# Mutating a minibinder against a bacterial phosphoesterase

The target is a bacterial phosphoesterase.

Target sequence: MRIAVMSDTHDNIWNLAEALRLVNEERAAVLLFLGDFCAPFTLAQIAEGFAGPIHAVFGNNDGDPFLLSQVAARFAHVTLHGQYAELEYGGRRIAINHYPDIARRIAESGAFDAVFYGHDHTRHSEMVGRTLLANPGEVMGRFGEPTFGIYETESGTFTHVHIPHNHA

Starting binder: GSEIRERFIRLLLDHFDSFSKFLDSEFPELKGYTDDERVDYFQDNFTDEEFQEVLYKYYDFYRENQ

Co-folded model of the target and the binder:
């Protein structure tokens, strides 16, 4: 199955709209959001734009976690996990956390097939022992070309997808 | 961009009850408009950058009214 991996929208509703369109074109079955929405309105935009299960963690700029949680409660397919989640899809054990240093330590544990993180807005893909450590890049598009990622559970591969028409 | 703004305005109207109250306060000229007329106003009179500023004002309003 294909898992969409997004992070760091920082309220860029235009790039997010394009990202969601492309996620559905990729036929993603699951969406993972790695933090820094930041307004509750962008959470609602994600929930309206993707019908499959959505799993999210908070980033450092998600300053209204109570408001985010209230909005998420309106959508049965959205789960806010707080700071960390462990998931299993397509026989792959997956961990998600916003912070690069924590994500690297989790990957070093050897307990997971993949660990996804955000925060630094930088695309990354690396094997740490048996574990894929990856950052999907930023949806925001402030520091470079906006991207999200696709994780293919059958092959264990991670691909960055460029979001066109950047509204940085 | 224009279609993205329309969908987002309708999302706010559908999911955020305070958005209508915000519009009555910040844009009193829209008082009594239908939702379609409100969407048309923003589509006809705002750039994406100007609309982004409206969203920042609404977020402040939303936080203050919770």
């Amino acid at each position: 199955m294909r898992i969409a991996v997004m992070s760091d929208t920082h309220d860029n509703i235009w790039n997010l709209a394009e990202a969601l369109r492309l996620v559905n074109e990729e036929r993603a079955a699951v969406l993972l959001f790695l933090g820094d929405f930041c307004a509750p309105f962008t959470l609602a935009q994600i929930a309206e734009g993707f019908a499959g299960p959505i799993h999210a963690v908070f980033g450092n700029n998600d300053g209204d976690p109570f408001l985010l949680s209230q909005v998420a409660a309106r959508f049965a397919h959205v789960t806010l996990h707080g700071q960390y989640a462990e998931l299993e899809y397509g026989g792959r054990r997956i961990a998600i956390n916003h912070y690069p240093d924590i994500a690297r330590r989790i990957a070093e544990s050897g307990a997971f097939d993949a660990v996804f993180y955000g925060h630094d807005h930088t695309r990354h893909s690396e094997m740490v022992g048996r574990t894929l450590l990856a950052n999907p890049g930023e949806v925001m598009g402030r520091f470079g070309e906006p991207t999200f990622g696709i994780y293919e559970t059958e092959s264990g591969t991670f691909t960055h997808v460029h979001i066109p028409h950047n509204h940085a | 961009g224009s279609e993205i703004r329309e969908r987002f305005i309708r999302l706010l109207l559908d999911h955020f009850d305070s958005f209508s109250k915000f519009l009555d306060s910040e844009f009193p000229e829209l008082k009594g408009y239908t939702d379609d007329e409100r969407v048309d106003y923003f589509q006809d009179n705002f750039t994406d950058e100007e609309f982004q500023e409206v969203l920042y004002k609404y977020y402040d309003f939303y936080r203050e009214n919770q």

Every structure and binding outcome described here is a computational prediction, not a measurement.

## Step 1: F8→Y / D48→Q

Changing the binder's F8 to tyrosine and D48 to glutamine is predicted to weaken binding greatly. In the starting design, F8 in helix 1 rests against the target's I13, F41 and Q45, while D48 in helix 4 touches the target's W14 and hydrogen-bonds to its H167. Tyrosine adds a hydroxyl to a largely greasy site, and glutamine is longer than aspartate and uncharged. The variant has no reliable placement on the target, so blame is hard to assign. The starting design remains the current lead.

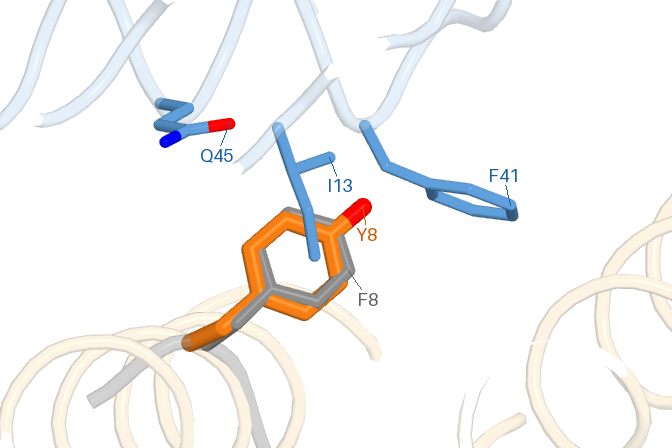
F8→Y beside the target's I13, F41 and Q45, with the old side chain gray, the new one orange and target residues blue. Dashes in these pictures mark polar contacts in a single prediction; the description keeps to bonds found in a majority of the models.

## Step 2: D48→E / Q52→I

The predicted effect of D48→E / Q52→I is strongly negative. Both original helix 4 residues lie against the target's W14. Glutamate keeps the charge but pushes it farther out, and isoleucine replaces a flexible amide with a branched hydrocarbon. No convincing complex emerges, which suggests that keeping an acid and adding a hydrophobe is not enough beside this tryptophan.

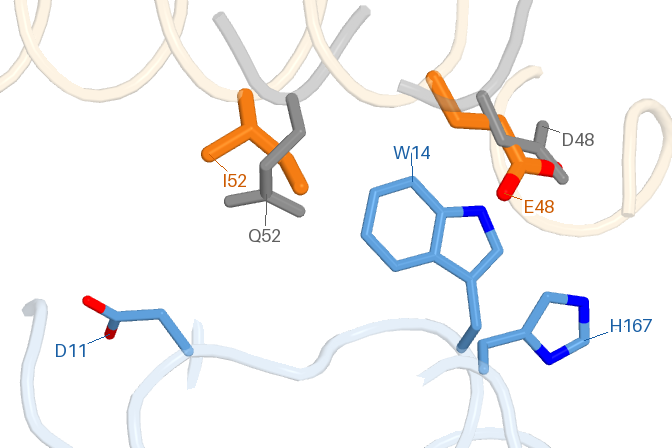
D48→E and Q52→I with the target's D11, W14 and H167.

## Step 3: D14→P / Q52→N

With D14→P / Q52→N, the binder is far less likely to bind, by the model, and its position becomes uncertain. Its D14 only grazes the target's R74, but it sits in helix 1, where proline could disrupt the backbone hydrogen bonds. The shorter asparagine at 52 might also reach the target's W14 less well.

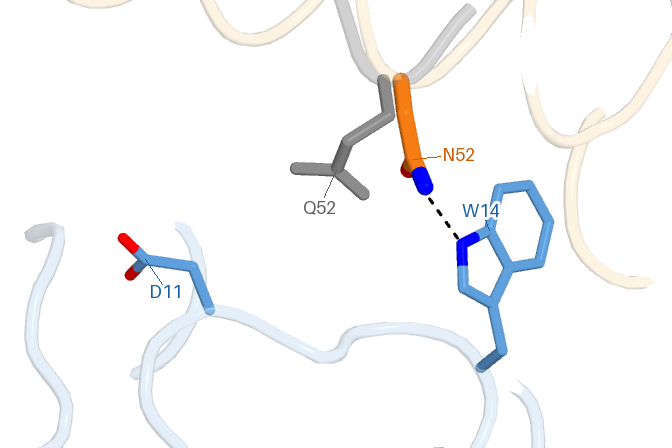
Q52→N near the target's D11 and W14.

## Step 4: F8→V / D48→L

F8→V / D48→L is predicted to impair binding severely. Valine offers less surface to the target's I13, F41 and Q45 than the old ring, and leucine cannot hydrogen-bond to its H167. With no dependable structure for the complex, neither explanation can be checked.

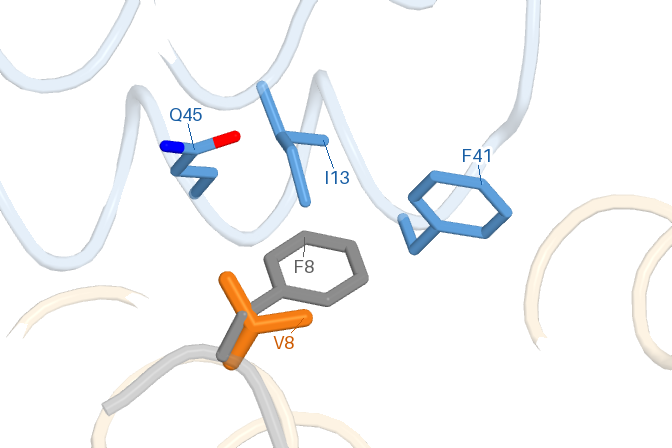
F8→V facing the target's I13, F41 and Q45.

## Step 5: R7→H / F8→S

Predicted binding is about the same after R7→H / F8→S. In helix 1, R7 has no consistent partner, and its replacement just brushes the target's E48. Serine at 8 gives up the ring's packing, keeping only a faint touch on the target's I13.

Other contacts shift. The binder's I4 reaches the target's I13, and its L55 meets the target's F41 as L12 and Y59 let go of it. Its D14 also comes near the like-charged target E48. The repacking may offset the missing ring, so F8 is not indispensable in every setting. The current lead stays as it is.

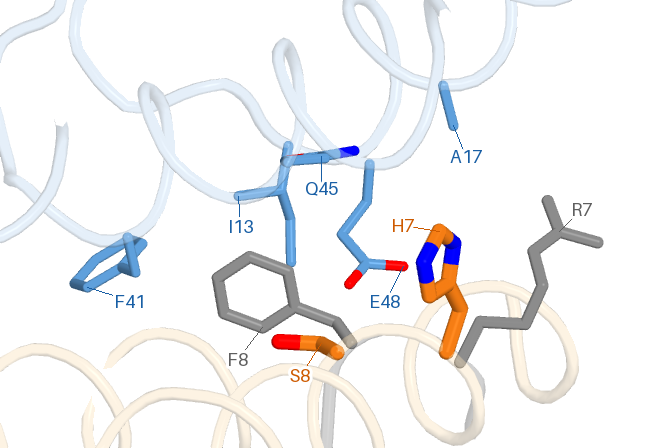
R7→H and F8→S with the target's I13, A17, F41, Q45 and E48.

## Step 6: H15→N / Q66→R

H15→N / Q66→R is predicted to weaken binding. H15, in helix 1, hydrogen-bonds to the target's E48 and packs against E48 and F75. Asparagine keeps that bond and adds a backbone hydrogen bond with the target's R74, but loses the packing.

At the binder's tail, arginine 66 still lies on the target's L67 and forms a salt bridge with its D64. Meanwhile, the binder's Y59 loses its own hydrogen bond to D64. The new polar contacts apparently do not repay what is lost.

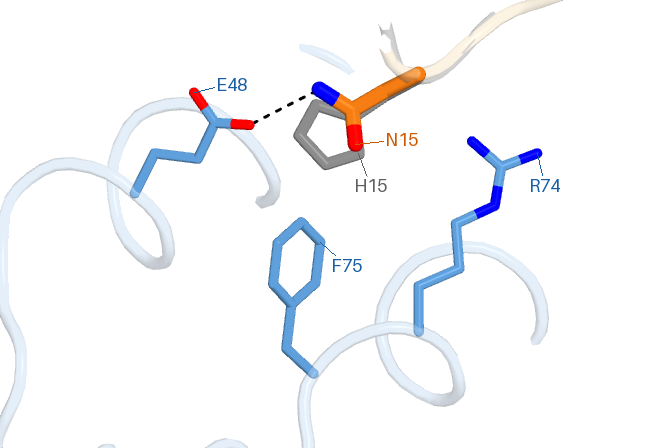
H15→N alongside the target's E48, R74 and F75.

## Step 7: H15→M / F16→R

Predicted binding is much weaker with H15→M / F16→R, and the model cannot settle on a binding mode. Methionine cannot donate a side-chain hydrogen bond to the target's E48. F16, in the loop after helix 1, covers the target's F41, A44 and V71, a nonpolar patch that probably suits a charged arginine poorly.

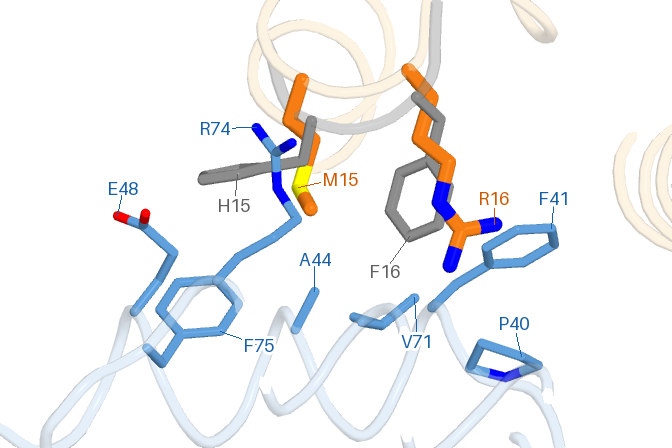
H15→M and F16→R, laid onto the earlier design's pose, with the target's P40, F41, A44, E48, V71, R74 and F75.

## Step 8: Y62→R / Q66→S

The pair Y62→R / Q66→S has a large negative predicted effect. Y62, in helix 4, spreads its ring over the target's P40, F41 and L67, and Q66 also leans on L67. Arginine brings charge to this greasy surface and serine has little reach, which could explain why no trustworthy complex forms.

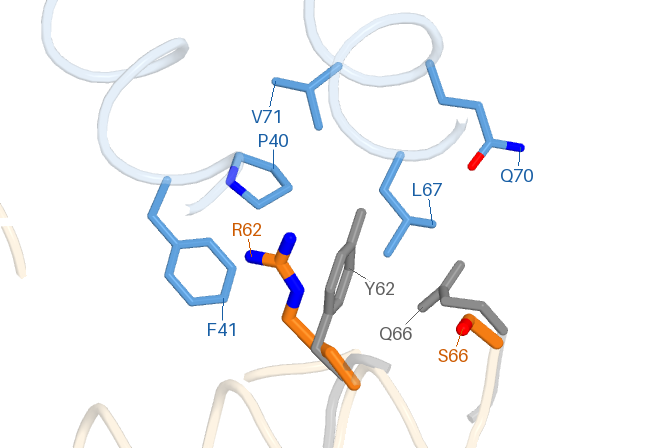
Y62→R and Q66→S, overlaid on the earlier design's pose, near the target's P40, F41, L67, Q70 and V71.

## Step 9: D48→N / Q52→H

D48→N / Q52→H makes the design much less likely to bind, by the model. Both new side chains still touch the target's W14, but the hydrogen bond from position 48 to its H167 is gone. Asparagine is nearly the same shape as aspartate, so the lost charge may matter, as may the stiffer ring at 52. The contacts alone hardly explain so large a drop.

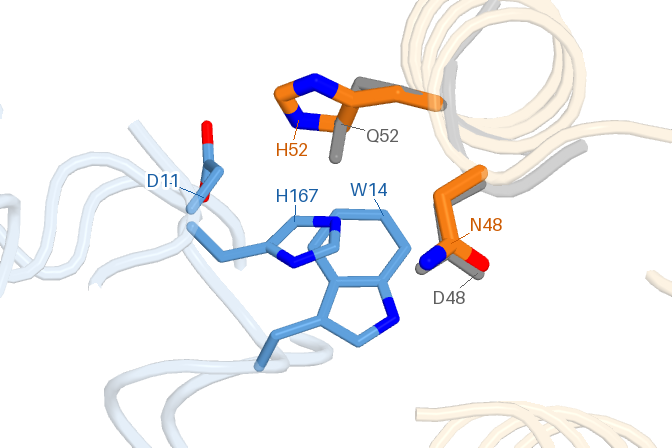
D48→N and Q52→H around the target's D11, W14 and H167.

## Step 10: R7→M / R63→H

Together, R7→M and R63→H are predicted to impair binding sharply, leaving the binder's placement unresolved. R7 has no regular contact to lose, whereas R63 in helix 4 lies against the target's acidic D64. A shorter, mostly neutral histidine is plausibly a poorer neighbor for that acid, though the methionine may contribute too.

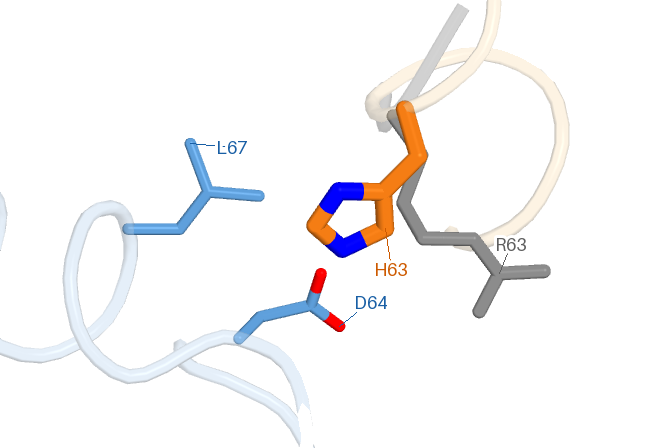
R63→H, superimposed on the earlier design's pose, with the target's D64 and L67.

## Step 11: I4→T / L12→M

The predicted effect of I4→T / L12→M is essentially neutral. Both positions are in helix 1. Threonine, branched like isoleucine, keeps the packing on the target's W14 and A17, and methionine takes over leucine's contact with its F41. The binder's Y56 also picks up the target's D11. Similar shapes seem to be tolerated here, but the starting design is still the current lead.

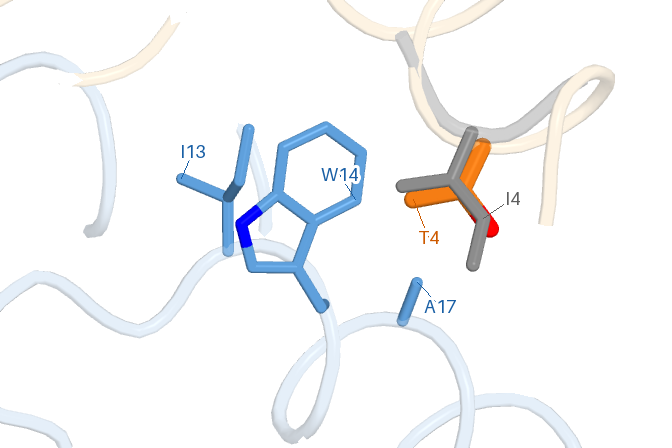
I4→T next to the target's I13, W14 and A17.

## Step 12: R5→M / R38→K

R5→M / R38→K is predicted to strengthen binding. R5 in helix 1 has no lasting contact, but methionine there packs against the target's W14, a natural match of flexible nonpolar chain and broad aromatic ring. Position 38, in helix 3, makes no consistent contact as either arginine or lysine.

Nearby, the binder's Q52 switches from packing on W14 to hydrogen-bonding with it, and its L55 reaches the target's I13. Its D48 loses the bond to the target's H167, so that bond appears dispensable. Methionine is the likelier source of the gain, though it is not tested alone. Both mutations carry forward in the new current lead.

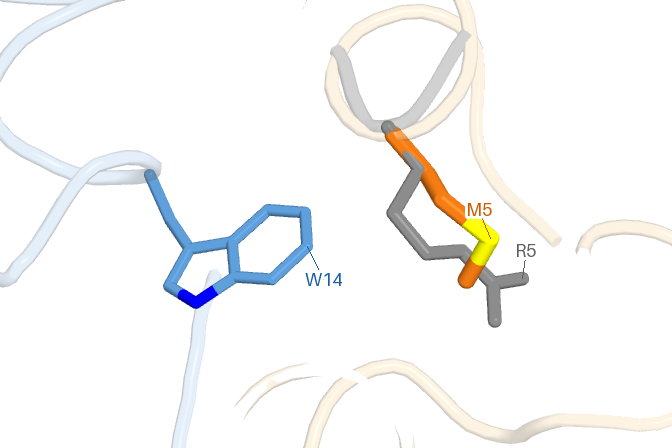
R5→M beside the target's W14.

## Step 13: I4→N / Y62→M

Against the updated current lead, I4→N / Y62→M gives weaker predicted binding. Asparagine at 4 still touches the target's W14 but loses its A17, which threonine had kept. Methionine at 62 holds the target's P40 but not its F41 or L67. The binder's Y59 also slips off F41 while gaining packing on the target's D64. Thinner hydrophobic coverage probably accounts for the decline.

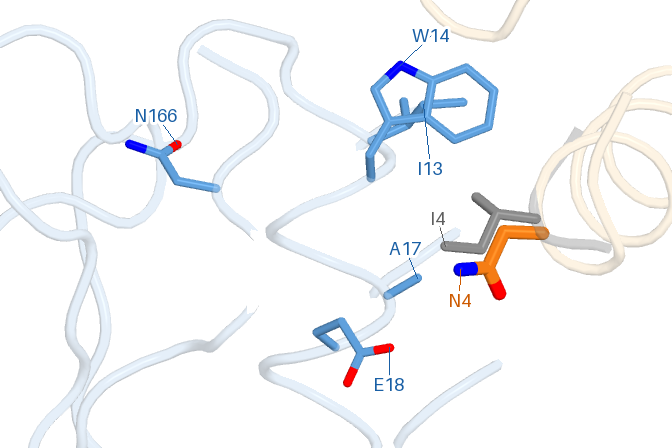
I4→N with the target's I13, W14, A17, E18 and N166.

## Step 14: L12→S / Y59→F

L12→S / Y59→F is predicted to weaken binding drastically, and no credible docked structure results. Serine is small and polar where leucine, or methionine, packs on the target's F41. Y59 in helix 4 lies across the target's A39, P40 and F41 and hydrogen-bonds to its D64. Phenylalanine keeps the ring but lacks the hydroxyl. Either loss could be responsible.

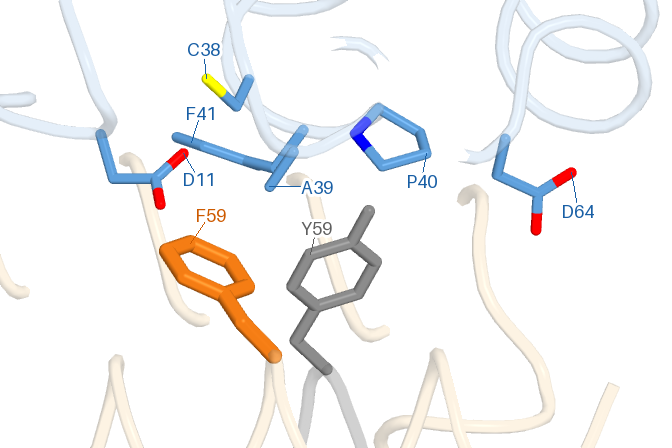
Y59→F among the target's D11, C38, A39, P40, F41 and D64.

## Step 15: H15→R / L30→V

The predicted effect of H15→R / L30→V is positive. Arginine turns the hydrogen bond with the target's E48 into a salt bridge, keeps the packing on its F75 and adds a backbone hydrogen bond with its R74. A long chain with a charged tip seems to serve both acid and ring, whereas asparagine kept only polar contacts and methionine lacks a donor.

The binder's loop position 30 has no regular target contact before or after. Elsewhere, its R63 gains a salt bridge with the target's D64, while its Q52 hydrogen bond to W14 and L55 contact with I13 disappear. The contacts point to arginine 15 without isolating it. This variant, with both mutations, becomes the current lead.

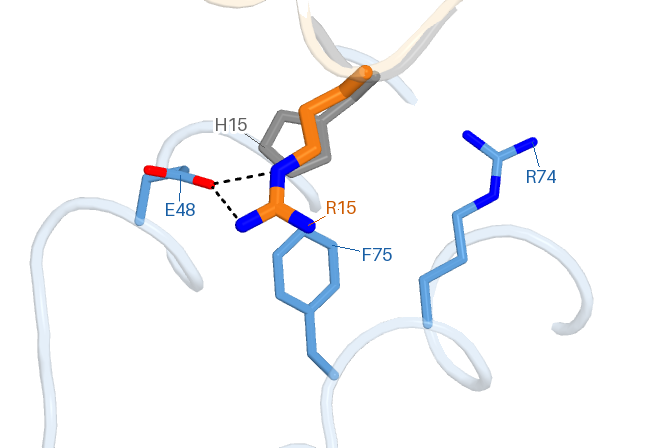
H15→R with the target's E48, R74 and F75.

## Step 16: R7→F / F8→E

After R7→F / F8→E, predicted binding is far weaker. The new ring at 7 only skims the target's Q45 and E48, and glutamate at 8 keeps its I13 but loses its F41 and Q45. The binder's Y58 and Y62 also leave F41. Gains by its F16 on the target's P40, L55 on F41 and Q52 in a hydrogen bond to W14 do not compensate. Since serine at 8 was tolerated, the trouble may be a charge in a greasy site, or the change at 7, more than the missing ring.

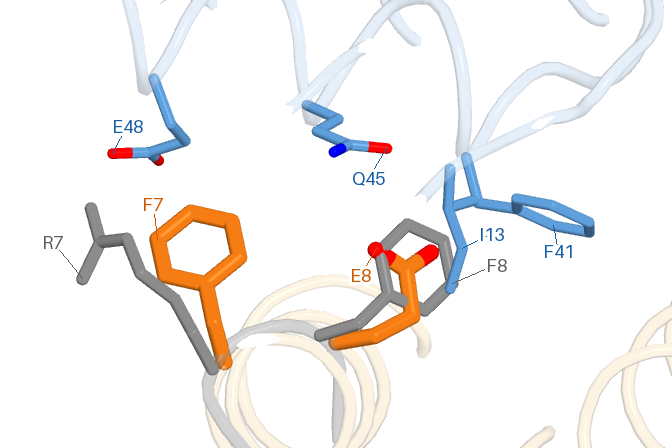
R7→F and F8→E with the target's I13, F41, Q45 and E48.

## The resulting design

The best design comes from step 15 and carries R5→M / H15→R / L30→V / R38→K. Its predicted binding is much stronger than that of the starting binder, and its interface is modelled with confidence.

Final sequence: GSEIMERFIRLLLDRFDSFSKFLDSEFPEVKGYTDDEKVDYFQDNFTDEEFQEVLYKYYDFYRENQ

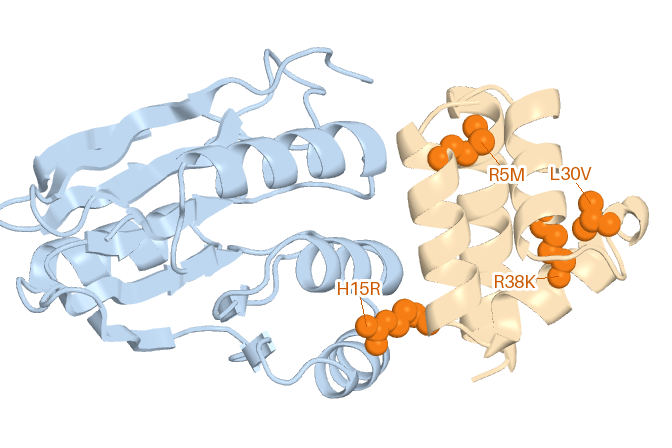
The whole final complex, with the target pale blue, the binder pale orange and side chains that differ from the start as orange spheres.

## What this target wants from a binder

The predictions favor broad nonpolar coverage of the target's F41 and its neighbors. The binder supplies this through F8, L11, L12 and F16 on one side and Y58, Y59 and Y62 on the other. Rings look preferable at 16, 59 and 62, and leucine or methionine suits 12. Position 8 can lose its ring when neighbors repack.

Around that patch, the predictions favor partners for the target's acids: arginine at binder position 15 for E48, and the Y59 hydroxyl and R63 for D64. Beside the target's W14, they favor isoleucine or threonine at 4 and keeping D48 and Q52, since every variant altering either of those fares badly. Methionine at 5 is part of a predicted gain, although its W14 contact is not a steady feature of the final model.

The predictions argue against charges at binder positions 8, 16 and 62, proline within helix 1, and trading packing away for extra polar bonds. Because all mutations come in pairs, these preferences for single positions remain inferences.